User: How does this starting 82-residue minibinder sit on its target, a cupin type-2 domain-containing protein from Actinomycetes?

Target: MVRWEQYGLGATMPFQAMWYSVPPGDESPIDQHPELELSIVVAGTAHVLAGGTEIEVPHGNAFLLDSSEAHVVQNRSADEVLTVFSAYWYPEAAAAAAGALAQQAAGPALTVTAGHD

Starting binder: NDYIDPKKNKNDPAVKFFIRVPKEVRKELKAMLKDILEFLKQELKELKKMKKKGINPKETKEQIKITKETIKFVKLYLKALN

The two are predicted to dock like this:
Amino acid sequence: MVRWEQYGLGATMPFQAMWYSVPPGDESPIDQHPELELSIVVAGTAHVLAGGTEIEVPHGNAFLLDSSEAHVVQNRSADEVLTVFSAYWYPEAAAAAAGALAQQAAGPALTVTAGHD
Amino acid sequence: NDYIDPKKNKNDPAVKFFIRVPKEVRKELKAMLKDILEFLKQELKELKKMKKKGINPKETKEQIKITKETIKFVKLYLKALN
């Protein structure tokens, strides 16, 4: 995995962002973080492993990863580079929903699914 | 325009994205995508300056292409969340 630049450090931008590339047949490291992640496939096709499931995300499509959801992004192409734009932020609604969910010990007020259906 | 009809293809990743985003998060995500769009426009502007200076011309040209593509998709998602 090759990272280009990481953005979002500073008071004026409430998110971090990067583009990264995954060579043919390669995958990202396993990643996990408290931020929500929005990822957009800008070249190639991603296979995202998260929550014990997998989804295929073609060019021009996006996936949303829940807070602290462990994930791997794979490039299963033999000859195309996968390029992804990712943005990360602490979701106010997800933080509030997580607090409410922990108190109720019941179904999520916020449902964010990566990798299935 | 590129409005995605959720009734046509429920397995479309863009349709899955919006179907699975709770209504509470959609407003926050729309606001975040607007901030992302302004960041991307500013990044494109800086890349165009690098191109004029001849800095890493092959890499700069490719990064401009990818940044423009990213802007296109962010605009699409903003319209879908409207």

Model: Two binder helices lie against the target's strands. In helix 1, Met32, Ile36, Phe39 and Leu40 cover an aromatic surface that includes target Phe15, Trp19, Phe85 and Trp89. In helix 2, Thr70 hydrogen-bonds to target Trp19, while Phe73 and Tyr77 rest on target Ile40. All structures and binding outcomes here are computed, not observed. Each variant is built on and compared with the reference, the best design so far.

User: Would p.Pro22Glu, p.Ile36Leu and p.Phe73Val leave the binder binding any differently?

Model: Yes, far more weakly, by prediction. In the reference, loop residue Pro22 only grazes the target, Ile36 meets target Phe15, Phe85 and Ala87, and Phe73 covers target Ile40 and Val42. The variant has no reliable modelled placement, so the cause is uncertain.

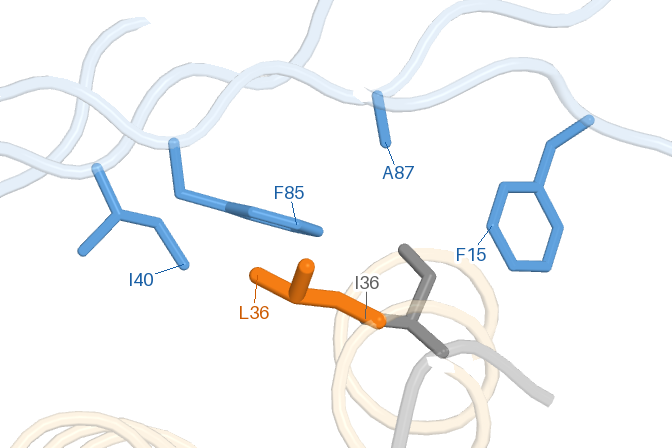
The p.Ile36Leu change is overlaid on the reference pose, old side chain gray and new orange, with target Phe15, Phe85 and Ala87 blue. In every panel, a dashed line is a polar contact in that particular model; only those that persist from model to model count as bonds in the text.

User: What's the likely effect of p.Ala14Arg with p.Leu33Tyr?

Model: A large predicted loss in binding. Loop residue Arg14 gains contact with target Asn61, and helix 1's Tyr33 touches target Leu38 as leucine does. However, the binder shifts, and its Glu28 loses a hydrogen bond to the backbone of target Glu92. The bulkier ring may fit poorly.

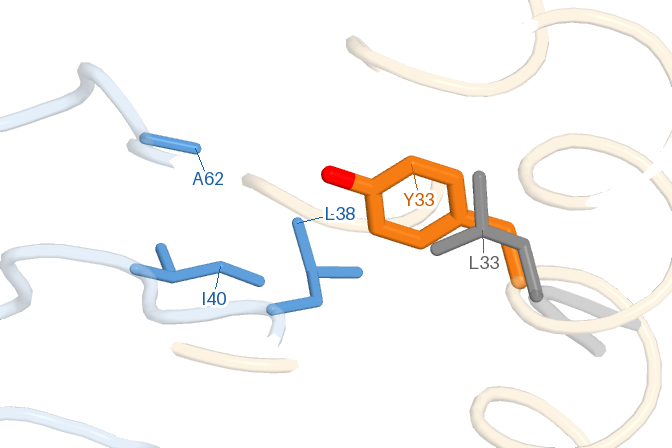
The p.Leu33Tyr change appears with target Leu38, Ile40 and Ala62.

User: Identify the impact of p.Phe17Ile with p.Phe39Trp on binding strength.

Model: Predicted strength increases, and this becomes the reference. Loop position 17 gives up target Leu38 and Leu64. Trp39 keeps target Met13 and Phe15, adds Ala17, Trp19 and Phe85, and hydrogen-bonds to target Gln6. Its larger ring plausibly fills this hydrophobic patch better.

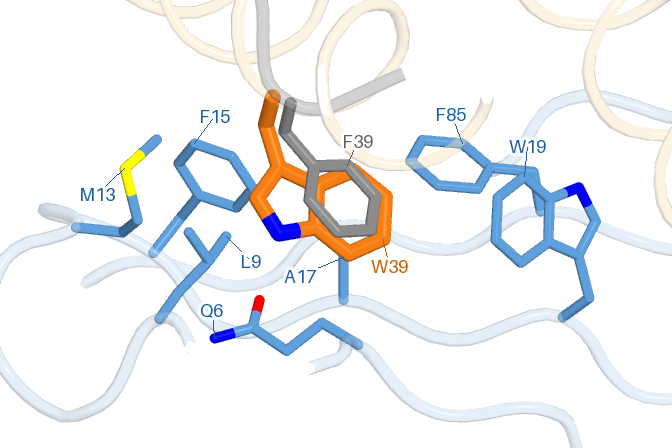
The p.Phe39Trp change appears with target Gln6, Phe15, Trp19 and Phe85.

User: Would a variant with p.Asp35Tyr, p.Glu43Lys and p.Tyr77Thr outcompete the reference?

Model: No, it is predicted to lose. The pose moves, and in helix 1, Tyr35 adds target Met13 and Ala97 while Lys43 reaches target Trp19. The short Thr77 loses tyrosine's contact with target Ala62 and its hydrogen bond to target Gly60's backbone, which may outweigh those additions.

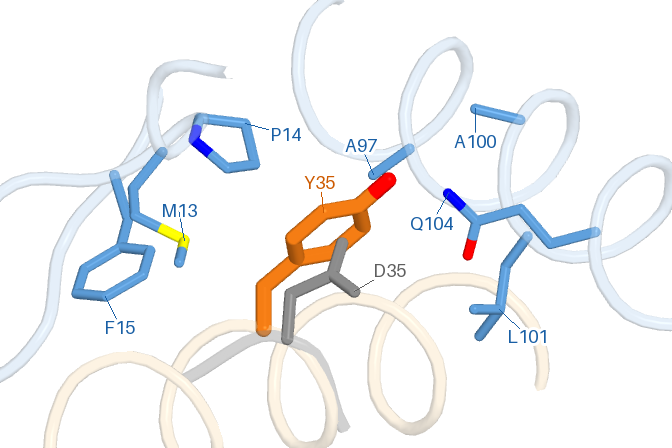
The p.Asp35Tyr change appears near target Met13 and Ala97, with the old binder overlaid on the new pose.

User: With p.Ile36Leu and p.Trp39Tyr, would the binder hold on more firmly?

Model: No, much less firmly in the model. Leu36 keeps isoleucine's partners, but Tyr39 loses target Gln6, Met13 and Trp19 while gaining Leu9. Reduced coverage by the smaller ring may contribute.

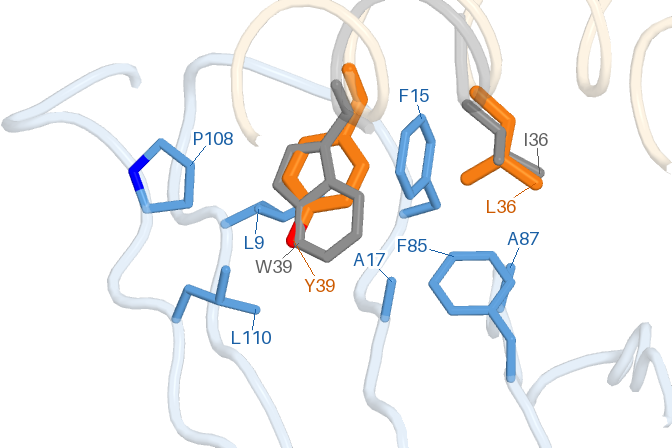
The p.Trp39Tyr and p.Ile36Leu changes appear with target Phe15, Ala17 and Phe85.

User: Would p.Val15Thr, p.Lys16Gln and p.Asp35Tyr make it bind any differently?

Model: Yes, more strongly by prediction, and all three enter the reference. Neither loop position, 15 or 16, has a steady contact before or after. Tyr35 keeps aspartate's partners, target Pro14 and Phe15, and adds Met13, Ala97 and Val112. The binder shifts, bringing its Glu28 and Ala31 against the target's alanine-rich helix. This broader nonpolar contact plausibly helps, though tyrosine is not tested alone.

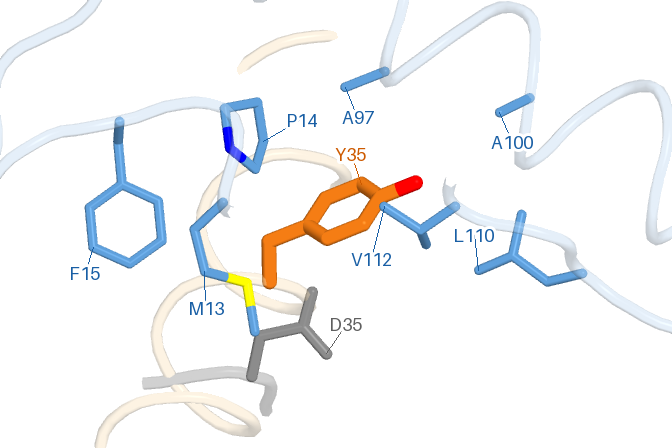
The p.Asp35Tyr change appears with target Met13, Ala97 and Val112.

User: What's the likely effect of p.Trp39Val with p.Glu43Leu?

Model: A loss in binding is expected. Of tryptophan's partners, little Val39 retains only target Met13 and Phe15. Leu43 touches target Trp19 but cannot replace glutamate's hydrogen bonds to the backbone of target Tyr7 and Gly8.

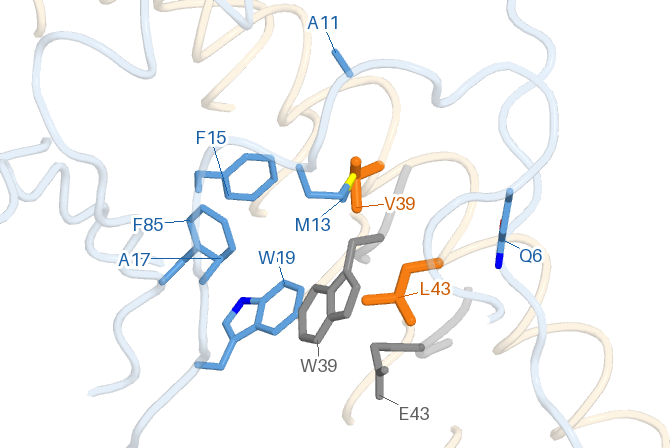
The p.Trp39Val and p.Glu43Leu changes appear with target Met13, Phe15 and Trp19.

User: Identify the impact of p.Trp39Tyr, p.Glu43Asn and p.Thr70Ile.

Model: Computed binding strength falls sharply. Tyr39 loses target Trp19 and Phe85, the shorter Asn43 drops the backbone hydrogen bonds, and Ile70 lacks the hydroxyl that bonds to target Trp19. Any of these could contribute.

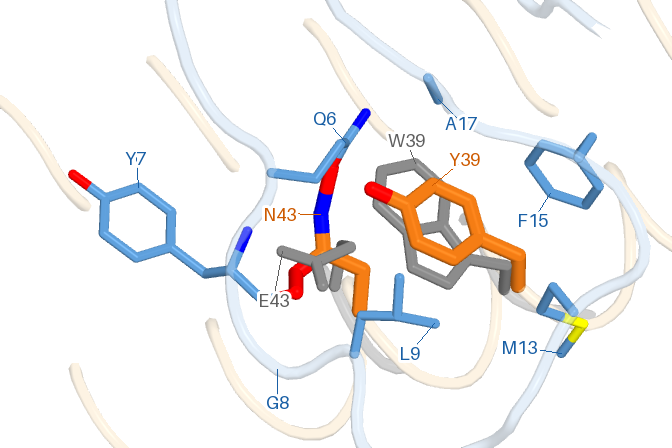
The p.Trp39Tyr and p.Glu43Asn changes appear with target Gln6, Tyr7, Gly8 and Phe15.

User: Would a variant with p.Tyr35Asn and p.Trp39Tyr outcompete the reference?

Model: No, the prediction is that it loses. In a shifted pose, polar Asn35 keeps only target Pro14 and Phe15, and Tyr39 gives up target Gln6, Met13 and Trp19. Both smaller side chains seem to leave hydrophobic surface uncovered.

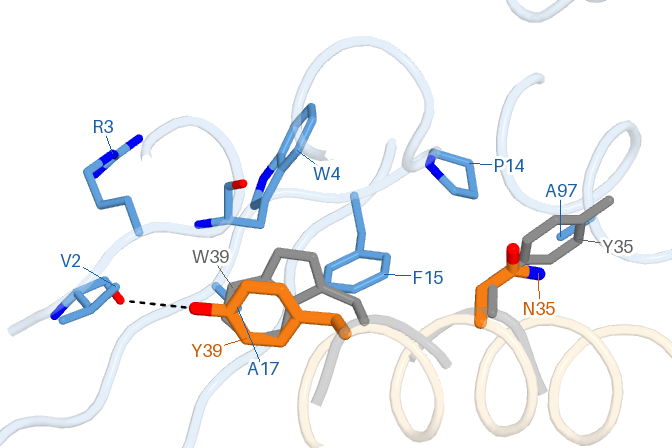
The p.Trp39Tyr and p.Tyr35Asn changes appear with target Pro14, Phe15 and Ala17.

User: Would p.Ala31Ile with p.Ile36Leu give a firmer hold?

Model: No, the modelled hold is weaker. In helix 1, Ile31 keeps target Ala98 but loses Ala97. Leu36 again keeps the same partners; its different branching may suit them less well, although the contacts do not show this.

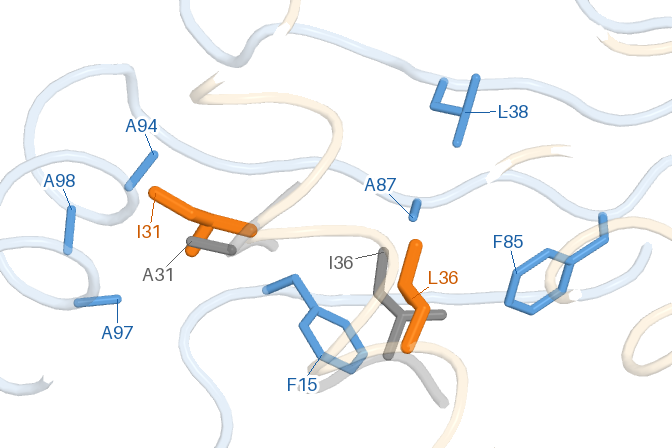
The p.Ile36Leu and p.Ala31Ile changes appear with target Phe15, Phe85, Ala97 and Ala98.

User: Would p.Lys10Thr, p.Val21Tyr and p.Glu24Ile alter binding?

Model: No, predicted binding is essentially the same. None of the original residues steadily touches the target. In the loop, Thr10 stays free and Tyr21 meets target Leu64, which helix 1's Ile24 just brushes. These extra contacts apparently add little.

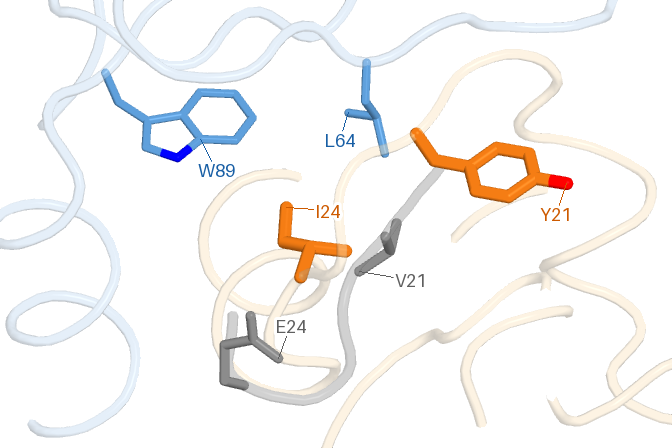
The p.Val21Tyr and p.Glu24Ile changes appear near target Leu64 and Trp89, with the old binder overlaid on the new pose.

User: What's the likely effect of p.Arg20Gly, p.Glu43Val and p.Thr70Val?

Model: A predicted loss in binding. Loop position 20 gives up only a glancing contact with target Leu64. The valines remove hydrogen bonds from position 43 to target Tyr7 and Gly8 and from position 70 to target Trp19, and the binder shifts. Valine is about threonine's size, hinting that the hydroxyl matters.

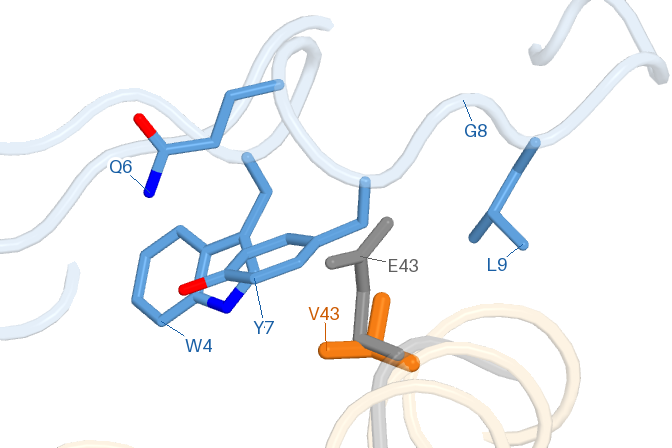
The p.Glu43Val change appears with target Trp4, Tyr7 and Gly8.

User: Identify the impact of p.Lys27Glu with p.Ala31Ile.

Model: Computed binding strength is about unchanged. In helix 1, position 27 loses target Ala98, while Ile31 keeps both of alanine's partners, target Ala97 and Ala98. A larger residue at 31 therefore seems tolerable here, pointing to Leu36 in the earlier pairing.

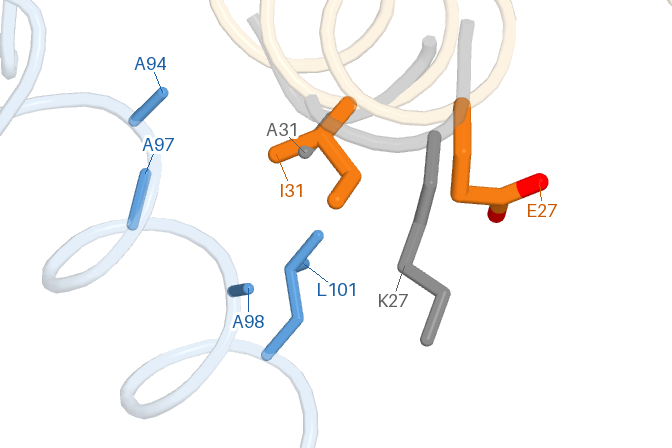
The p.Ala31Ile and p.Lys27Glu changes appear with target Ala97, Ala98 and Leu101.

User: Would a variant with p.Phe18His and p.Trp39Val outcompete the reference?

Model: No, it is expected to lose. Loop position 18 trades a faint touch on target Ala62 for contact with Asn61. As the pose moves, Val39 reaches target Trp4 and Leu9 but keeps only Phe15 of tryptophan's partners, again suggesting that ring size matters.

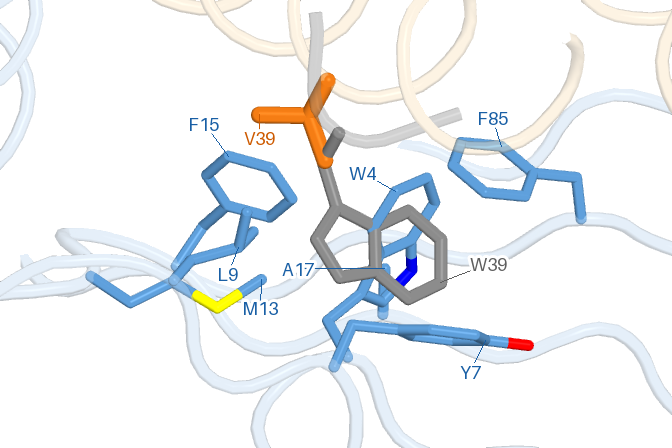
The p.Trp39Val change appears with target Trp4, Leu9 and Phe15.

User: With p.Leu29Phe and p.Tyr35Leu, would the binder hold on more firmly?

Model: No, about as firmly in the model. Helix 1's Phe29 keeps target Trp89 and adds Leu38 and Leu64. Leu35 keeps target Ala97 and exchanges tyrosine's other partners for target Trp4 and Tyr7. Gains and losses may balance.

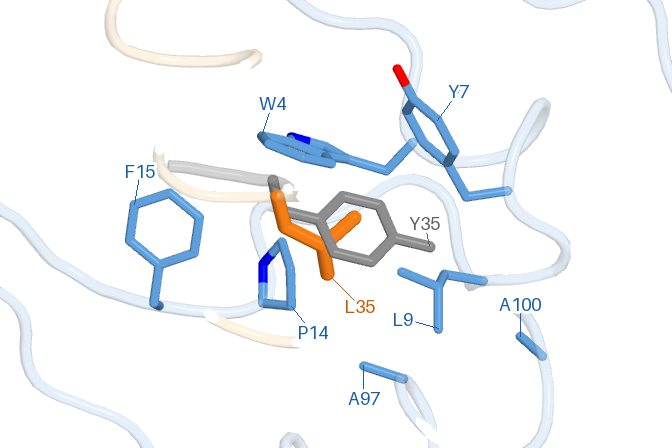
The p.Tyr35Leu change appears with target Trp4, Tyr7 and Ala97.

User: Would p.Phe18Leu, p.Met32Phe and p.Lys34His leave it binding any differently?

Model: Yes, more weakly by prediction. Leu18 has no steady contact, helix 1's position 34 still meets target Leu101, and Phe32 adds target Ala93 and Ala97 to methionine's partners. Binder Leu33 loses target Leu38. A rigid ring may fit less comfortably than flexible methionine, but the contacts give no clear explanation.

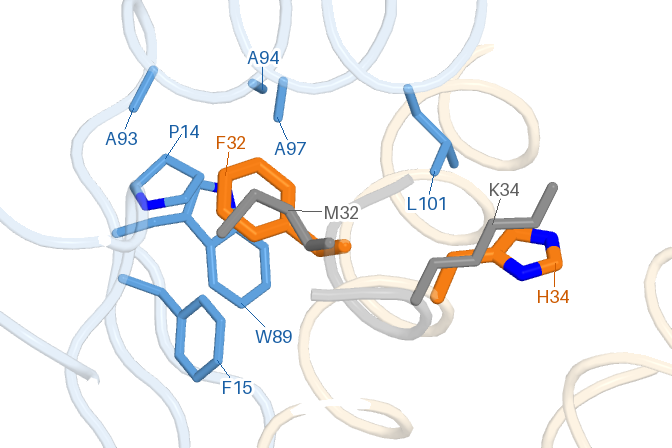
The p.Met32Phe and p.Lys34His changes appear with target Phe15, Trp89 and Leu101.

User: What's the likely effect of p.Gln16His, p.Tyr35Met and p.Glu59Asp?

Model: No real change in predicted binding. His16 gains a hydrogen bond from its backbone to target Asn61, and helix 2's position 59 loses a marginal contact. Met35 keeps target Pro14 and Ala97 and trades the rest for target Trp4, Tyr7 and Leu9, suggesting that another sizeable hydrophobic residue can serve here.

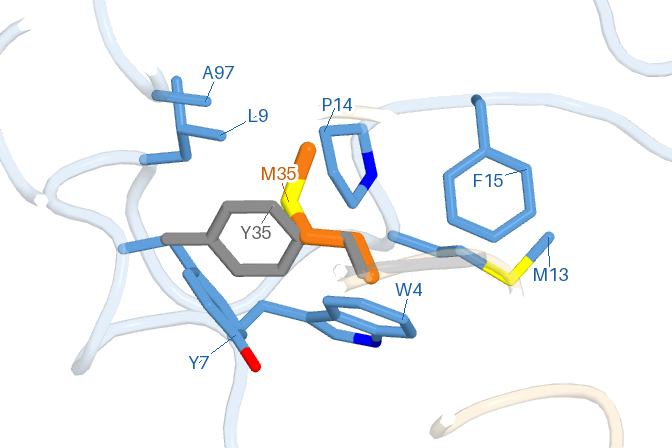
The p.Tyr35Met change appears with target Trp4, Tyr7, Pro14 and Ala97.

User: Which design comes out best overall?

Model: The reference carrying p.Val15Thr, p.Lys16Gln, p.Phe17Ile, p.Asp35Tyr and p.Phe39Trp, which is predicted to bind more strongly than the start.

Final binder: NDYIDPKKNKNDPATQIFIRVPKEVRKELKAMLKYILEWLKQELKELKKMKKKGINPKETKEQIKITKETIKFVKLYLKALN

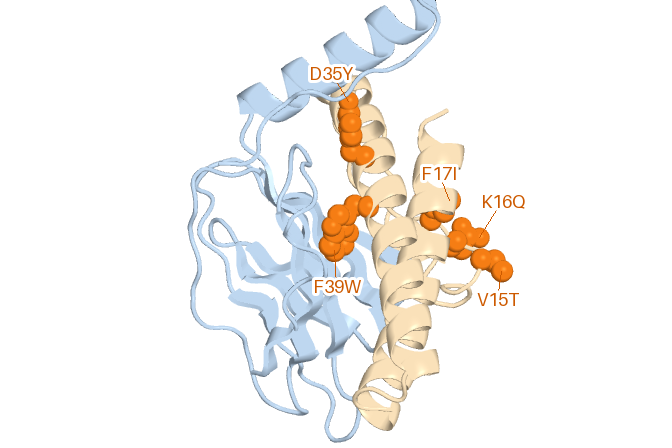
The whole complex shows the target pale blue, the binder pale orange and side chains differing from the start as orange spheres.

User: What does this target want from a binder?

Model: The predictions favor a broad hydrophobic face on helix 1, with Trp39 spanning target Phe15, Trp19 and Phe85, supported by binder Met32, Ile36 and Leu40. At position 35 they favor a sizeable side chain reaching target Ala97: tyrosine, with leucine or methionine comparable in their variants.

They also favor keeping the hydrogen bonds from Glu43 to the backbone of target Tyr7 and Gly8, from Thr70 to target Trp19, and from Tyr77 to target Gly60's backbone, along with Phe73's ring against target Ile40.

They disfavor variants that shrink Trp39, put leucine at 36, place aromatic rings at 32 or 33, or remove those hydrogen bonds. Added contacts from the binder's loop bring no evident benefit. Because every variant combines changes, each single-position preference remains an inference.